# Substitutions in a minibinder against mycothiol acetyltransferase

The target was mycothiol acetyltransferase from Microbacterium.

Target sequence: MTLRTATPDDLPRIMDLERASFSTDAWSSAMMAAELASPHGRYVVDEEAGRLIGYGGVRVVQGATDADIQTIAIAADARGRGRGRLLFADLLRRAAERGAREVFLDVRADNPAASSLYISEGFVEIGRRARYYQPDDVDAIVMKLDLAGWAAARSEQVAPATNPAGWCG

Starting binder sequence: MLKFKINKKIKTKEDLLKAAKKLIKMGKNEEELIEAGQILDKLFEIYSKNNKIDDKLAREIYREYKKKYGGYFR

Predicted complex (target, then binder):
């Protein structure tokens, strides 16, 4: 159970999952290979017992402070175990390490499960692109996340802020 | 196979936008659109050596590229 940087050797297994996850709109192997090789991208795989159960990628142009989530997918039989949130958090941490302050994504208007996940992570809708996804002719919902706010919220959930008797003004 | 030469004299964000739009328009098939994306990555790398990136411009250029290729479906 390991989140790690994707390598070119991961491409066949990433493509197996891509085709299983996106029946009408899967990227080609050539497109995925180009994304893995992009100097602006950070791609991650989730490997469990030798099997790829997830992957995702984020782009931060060097010197920029906006990041874009490129893709994220979890194997159908691995969903519902918090793996998507862990993968997503890892992508956001990598974006922050690259200097990103805000993260953007596009999500299909007909995918409420994905939209709900992003809202639960603190994304807000900021716009819509008409008929962005083809050939299905589906709108894209544009969403944005403030990384500092996301990081602060996670720190409050993890770190107890107890110092009841040790501090006396 | 795209016949696009990167102009190392790209100095303004208007130069970058013009170059990027030309590049994206040139792609006629999947192979050429993949090449265009790789060249686009290189254009931003060259530009960022001497210029601060305009985040909104960068996002819109890459979205235009994605839209041309049929959009990324996530």
């Amino acid at each position: 159970m390991t989140l790690r940087t994707a390598t070119p050797d991961d491409l066949p297994r990433i493509m197996d999952l891509e085709r299983a996850s996106f029946s009408t709109d899967a990227w080609s192997s050539a497109m995925m290979a180009a994304e893995l090789a992009s100097p602006h991208g950070r791609y991650v795989v989730d490997e469990e017992a030798g099997r790829l159960i997830g992957y995702g990628g984020v782009r931060v142009v060097q010197g920029a402070t906006d990041a874009d989530i490129q893709t994220i997918a979890i194997a159908a039989d691995a969903r519902g175990r918090g793996r998507g949130r862990l993968l997503f958090a890892d992508l956001l941490r990598r974006a922050a390490e690259r200097g990103a302050r805000e993260v953007f994504l596009d999500v299909r208007a007909d995918n409420p499960a994905a939209s709900s996940l992003y809202i639960s992570e603190g994304f807000v809708e900021i716009g819509r692109r008409a008929r962005y996804y083809q050939p299905d002719d589906v709108d894209a919902i544009v969403m944005k996340l403030d990384l500092a706010g996301w990081a602060a919220a996670r720190s409050e959930q993890v770190a107890p802020a107890t110092n009841p008797a040790g501090w006396c003004g | 196979m795209l016949k696009f030469k990167i102009n190392k004299k790209i100095k303004t964000k208007e130069d970058l936008l013009k170059a990027a739009k030309k590049l994206i328009k040139m792609g006629k098939n999947e192979e050429e659109l993949i090449e265009a994306g790789q060249i686009l990555d290189k254009l931003f790398e060259i530009y960022s050596k001497n210029n601060k990136i305009d985040d909104k411009l960068a996002r819109e250029i890459y979205r235009e590229y994605k839209k041309k290729y049929g959009g990324y479906f996530r």

All structures and outcomes here came from computation, and no affinity was measured.

## Trial 1: E30Q/D41P

E30Q/D41P was predicted to be severely damaging, and the starting sequence remained the working design. In the binder's second helix, E30 had hydrogen-bonded to target S28, and D41 to target S38 and H40. The variant could not be placed reliably. Proline cannot supply those bonds and may have distorted the helix, although E30Q could have contributed.

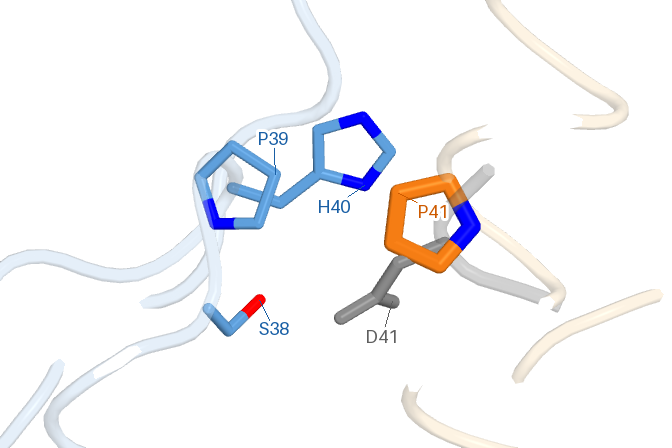
D41P beside target S38, P39 and H40, with the old side chain gray, the new one orange and target residues blue. Dashes in these pictures mark polar contacts in a single prediction; the text goes by what most predictions agree on, which may be fewer bonds.

## Trial 2: F44M/Y62F

The prediction for F44M/Y62F was also severely damaging. Binder F44 and Y62, on the second and third helices, had both leaned against target V61. Methionine kept that contact, whereas F62 retained only its neighbor on the target, R59. A looser fit around this exposed valine may have mattered, but the substitutions were not separated.

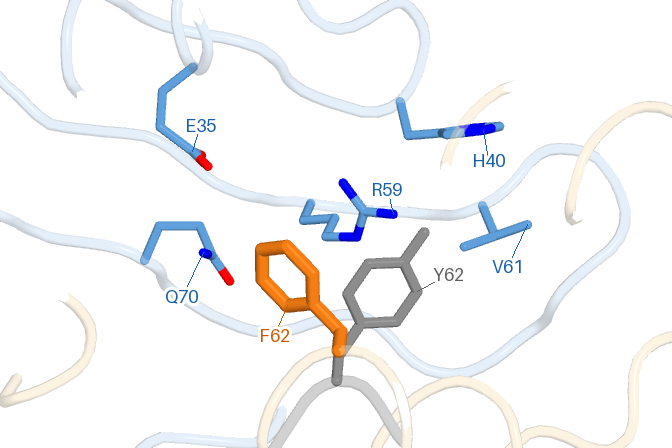
Y62F with target E35, R59, V61 and Q70.

## Trial 3: F44Y/Y62F/G71F

F44Y/Y62F/G71F was predicted to be damaging. Binder Y44 still met target V61, but F62 exchanged it for target Q70. In the binder's tail, F71 found target W27, a plausible aromatic partner. Meanwhile binder D41 lost its hydrogen bonds to target S38 and H40, which may have outweighed that gain.

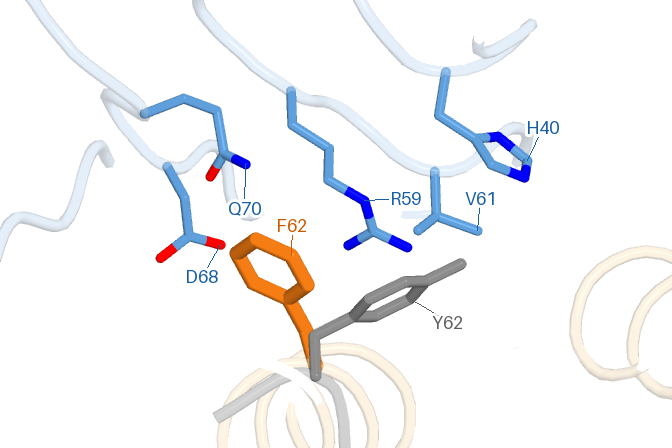
Y62F near target R59, V61 and Q70.

## Trial 4: D41N/I53R

D41N/I53R came out as severely damaging, with no dependable model of the complex. Asparagine kept the shape of binder D41 but removed its charge. Arginine put a long, charged side chain where I53, in a binder loop, had covered target V61, G63 and A64. Either could have unseated the binder.

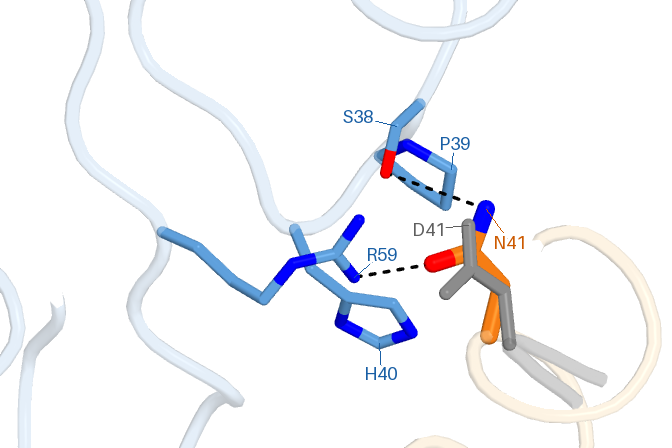
D41N beside target S38, P39 and H40.

## Trial 5: Y72R/R74H

Y72R/R74H was predicted to be advantageous and became the working design. In the binder's tail, R72 kept the tyrosine's contact with target W27 but lost M31. The terminal arginine had formed a salt bridge with target E18 and reached F22, W27 and T71; histidine instead lay against F22 and D25. Binder E45 and F73 picked up target P39 and Q70, respectively, but the contacts did not clearly explain the gain.

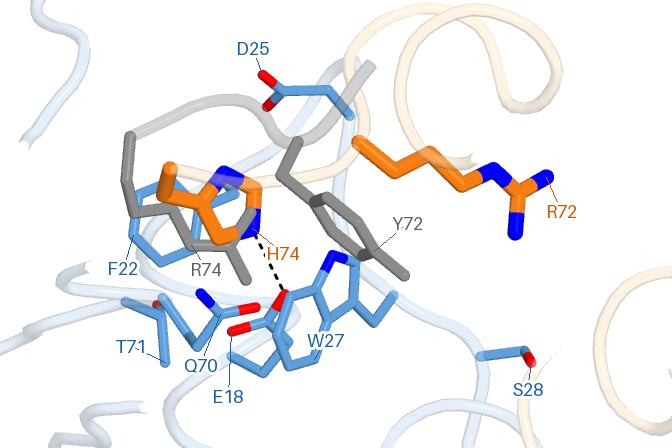
Y72R and R74H among target E18, F22, D25, W27 and T71.

## Trial 6: I34V/D41G/F44Y

Together, I34V/D41G/F44Y were predicted to be severely damaging, leaving the binder's position uncertain. All lay in its second helix. Valine shortened the side chain covering target A30 and M31, glycine removed the one bonding to target S38, and tyrosine added a hydroxyl near target V61. Glycine may also have weakened the helix.

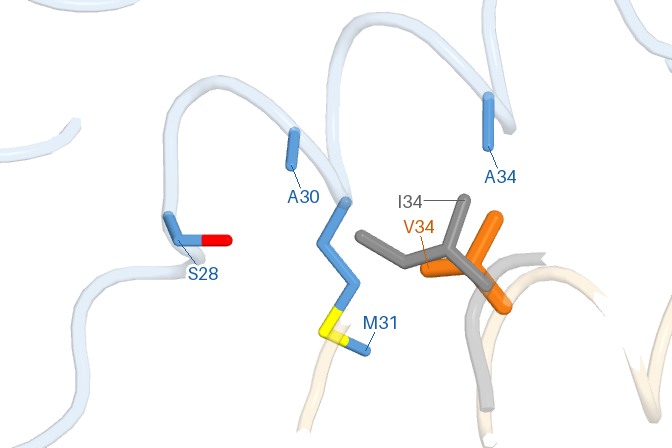
I34V beside target A30, M31 and A34.

## Trial 7: D55S/A58F

D55S/A58F was damaging in the prediction. At the start of the binder's third helix, D55 had hydrogen-bonded to target T65 and D66 despite sharing the latter's charge. Serine kept a bond to the T65 backbone. F58 reached target V61, while binder F44 lost it, suggesting that the new ring displaced an existing contact.

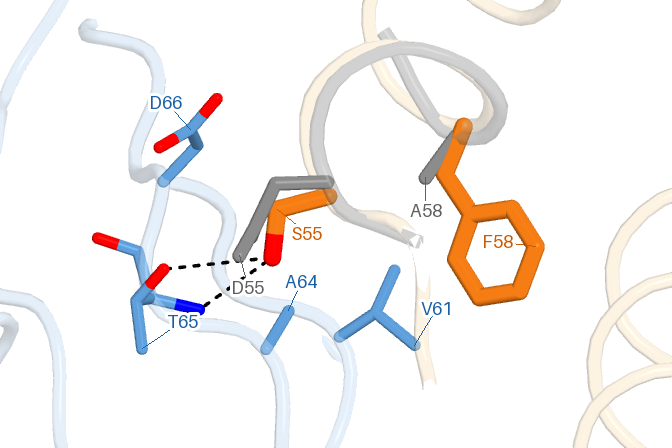
D55S and A58F with target V61, A64, T65 and D66.

## Trial 8: Q38A/K66M

Q38A/K66M was predicted to be damaging. Alanine gave up binder Q38's contact with target A34. In the third helix, methionine traded K66's salt bridge with target D68 for nonpolar contacts with target W27 and M31. Binder R63 took up D68, but this apparently did not compensate.

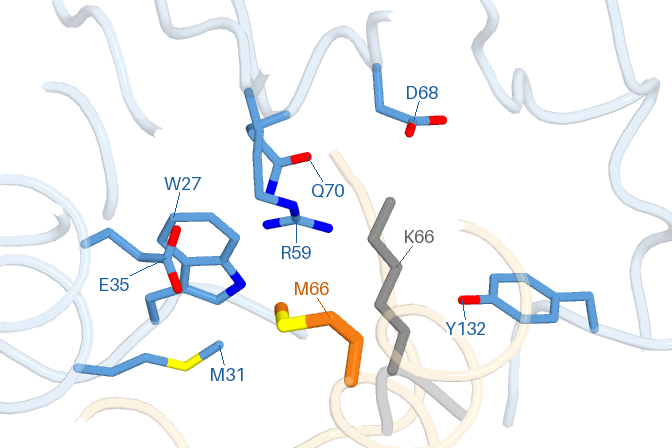
K66M among target W27, M31, E35 and D68.

## Trial 9: I34R/D41L/G71Y

For I34R/D41L/G71Y, the prediction was severely damaging, and no credible binding arrangement emerged. Arginine brought charge to the binder's contact with target A30 and M31, leucine removed D41's polar group, and tyrosine enlarged a tail residue that had only grazed target Y132 and Y133. Again, a variant lacking D41 had lost its placement, though never through that substitution alone.

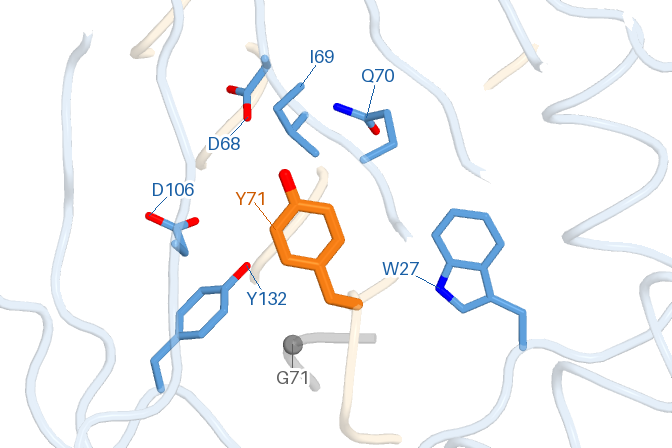
G71Y laid onto the earlier design's pose, near target W27, Q70 and Y132.

## Trial 10: D55Q/Y62D

D55Q/Y62D was predicted to be severely damaging and gave no trustworthy complex. Glutamine lengthened the binder side chain fitted against target A64, T65 and D66. Aspartate replaced the ring lying against target R59 and V61 with a small charged group, probably a poor partner for valine.

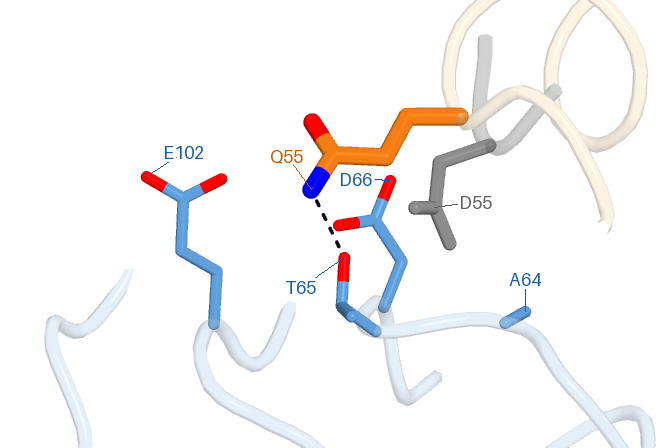
D55Q beside target A64, T65 and D66.

## Trial 11: D55S/K67E/G71A

D55S/K67E/G71A was advantageous by prediction and was carried forward. Binder S55 kept a hydrogen bond to the target T65 backbone without placing a negative charge beside target D66. E67 reached target Y132, where lysine had made no steady contact, and A71 settled against target W27 and M31. Since D55S had also appeared in a damaging pair, its own contribution remained unclear.

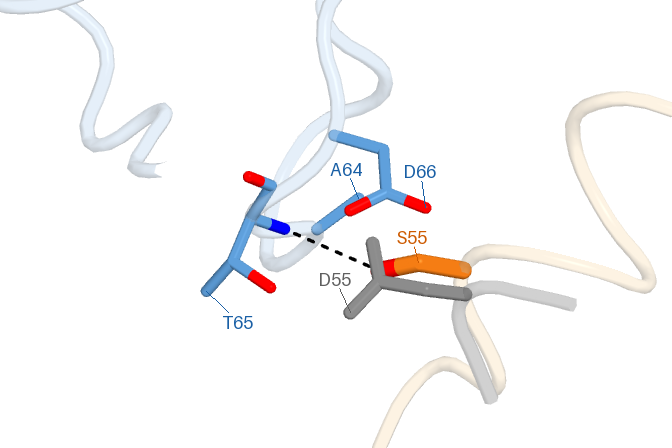
D55S beside target A64, T65 and D66.

## Trial 12: E45L/F73P

E45L/F73P was predicted to be advantageous and joined the working design. Binder E45 had only brushed target H40, whereas leucine nestled against P39, H40 and Q62, plausibly burying more nonpolar surface. In the tail, P73 kept target Q70, lost D106 and moved its backbone hydrogen bond from Y132 to Y133. Proline may have steadied the tail, though neither substitution was tested alone.

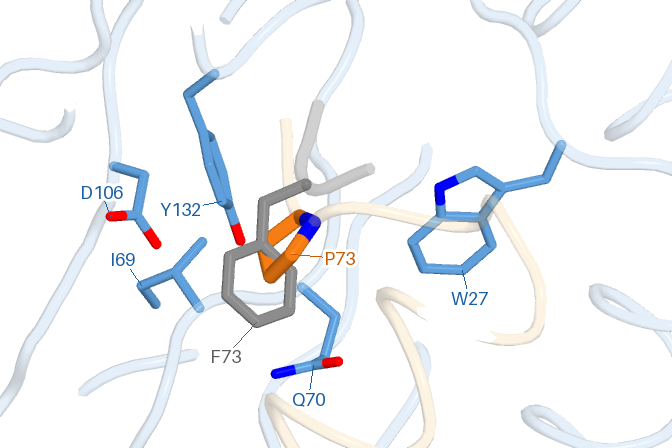
F73P near target Q70, D106 and Y132.

## Trial 13: F44N/H74M

The modelling marked F44N/H74M as damaging. Binder N44 still touched target V61, but with a smaller, polar side chain. H74 by now hydrogen-bonded to target E18 and lay against F22, W27 and T71; methionine turned toward target I69 and L105 instead. The tail rearranged, with binder R72 taking over E18 and A71 losing W27.

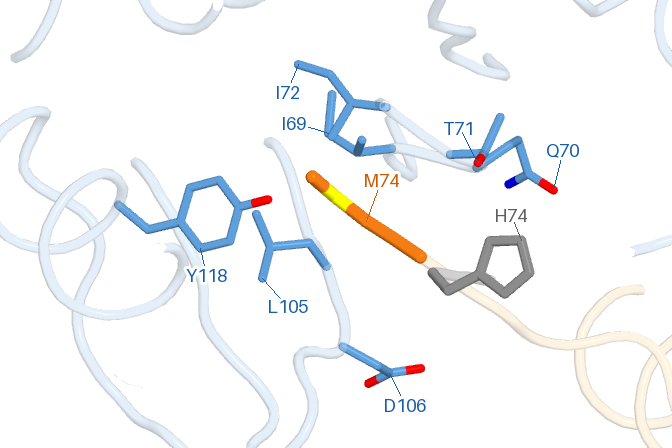
H74M near target I69, Q70, T71 and L105.

## Trial 14: M26L/F44I/Y62H

M26L/F44I/Y62H was predicted to be damaging. Binder position 26 made no steady target contact with either residue, and I44 retained target V61. H62 gained a hydrogen bond to target Q70 but left V61, as did binder A58. Thinner coverage of that valine again offered a possible explanation.

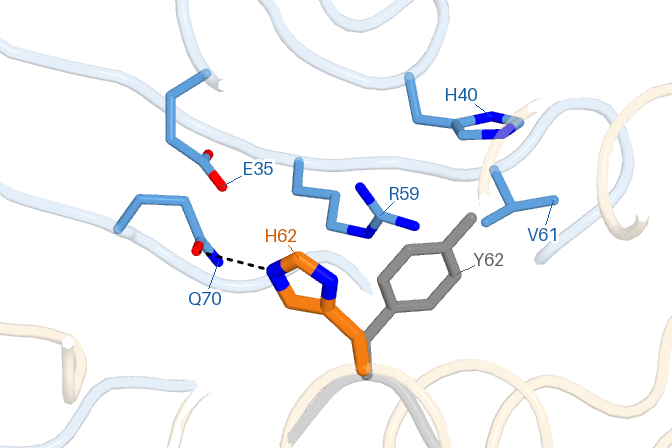
Y62H with target R59, V61 and Q70.

## Trial 15: A58F/K66M

A58F/K66M was likewise damaging in the model. Binder A58 already touched target V61; phenylalanine kept the contact, while binder Y62 lost it, consistent with crowding. M66 preserved lysine's contacts with target W27 and M31 but could not reproduce its salt bridge with target E35 or its hydrogen bond to Q70.

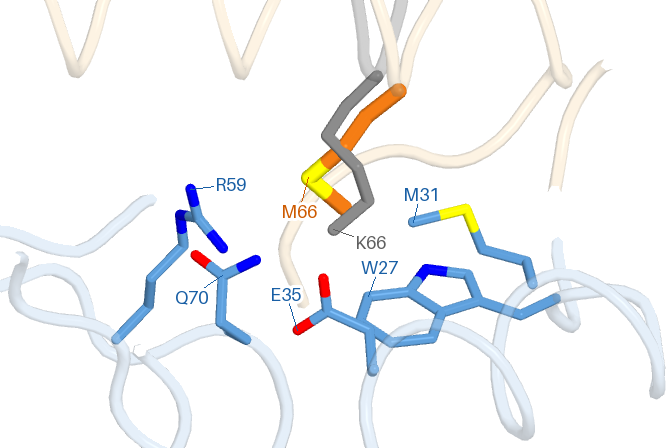
K66M among target W27, M31, E35 and Q70.

## Trial 16: K5E/Y69A

K5E/Y69A was predicted to be tolerated, with essentially no change, and was not adopted. Binder position 5 had no steady target contact before or after. At the end of the third helix, A69 still touched target M31 but lost tyrosine's hydrogen bond to target S28, suggesting that this bond was dispensable.

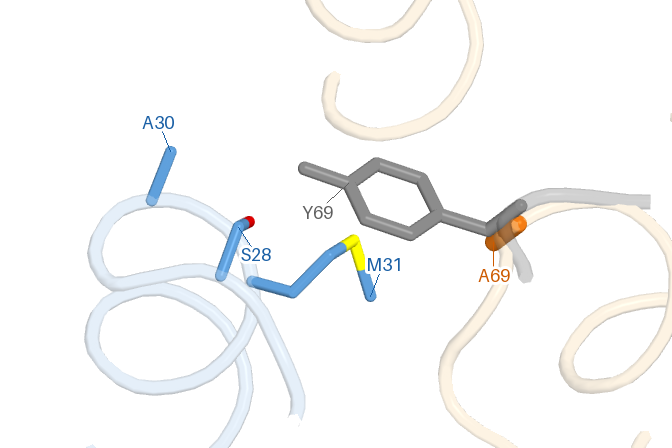
Y69A beside target S28, A30 and M31.

## Trial 17: F44Y/I53V/E67G

F44Y/I53V/E67G was predicted to be damaging. Binder Y44 and V53 kept their predecessors' partners, target V61 and target G63 and A64, respectively. Glycine removed E67's hydrogen bond and packing with target Y132 and may have loosened the third helix. That was the clearest loss, although it was not isolated.

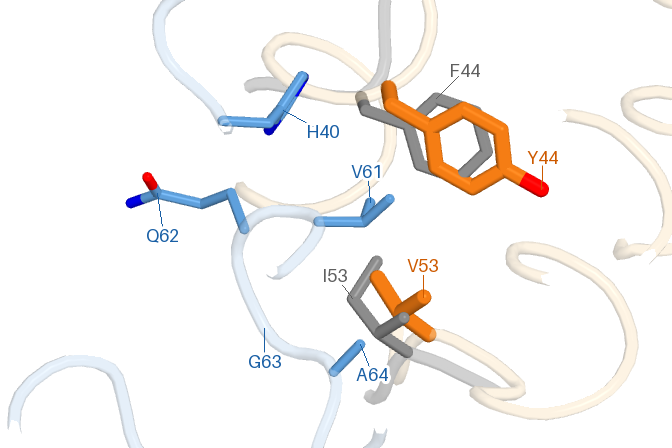
F44Y and I53V near target V61, G63 and A64.

## The final design and the target's preferences

The best design was the one reached in trial 12, carrying E45L/D55S/K67E/G71A/Y72R/F73P/R74H. It was predicted to be far better than the start, with a confidently modelled interface.

Final binder sequence: MLKFKINKKIKTKEDLLKAAKKLIKMGKNEEELIEAGQILDKLFLIYSKNNKIDSKLAREIYREYKEKYGARPH

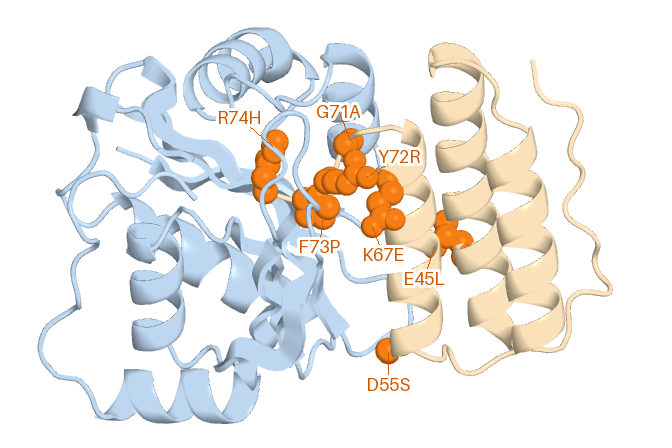
The final complex, with the target pale blue, the binder pale orange and side chains differing from the start as orange spheres.

Because substitutions always came in groups, preferences at single positions remained inferences. Along the binder's second helix, the predictions favored D41 bonding to target S38 and H40, with L45 beside it and nonpolar I34 against target A30 and M31. Around target V61, they favored F44, Y62 and a small A58, with I53 covering the adjoining target loop.

In the third helix, the preferred design paired a short, polar S55 with target T65, and binder R59 and R63 with target D66 and D106. K66 offered both a hydrocarbon stem for target W27 and M31 and a charge for E35, while E67 bonded to target Y132. In the tail, the predictions favored A71 against target W27 and M31, R72 and P73 along target Y132 and Y133, and H74 between target E18, F22 and W27.

They argued against replacing binder D41, F44 or Y62, putting a bulky ring at 58 or 71, or exchanging K66 for methionine, even where the replacement made new contacts.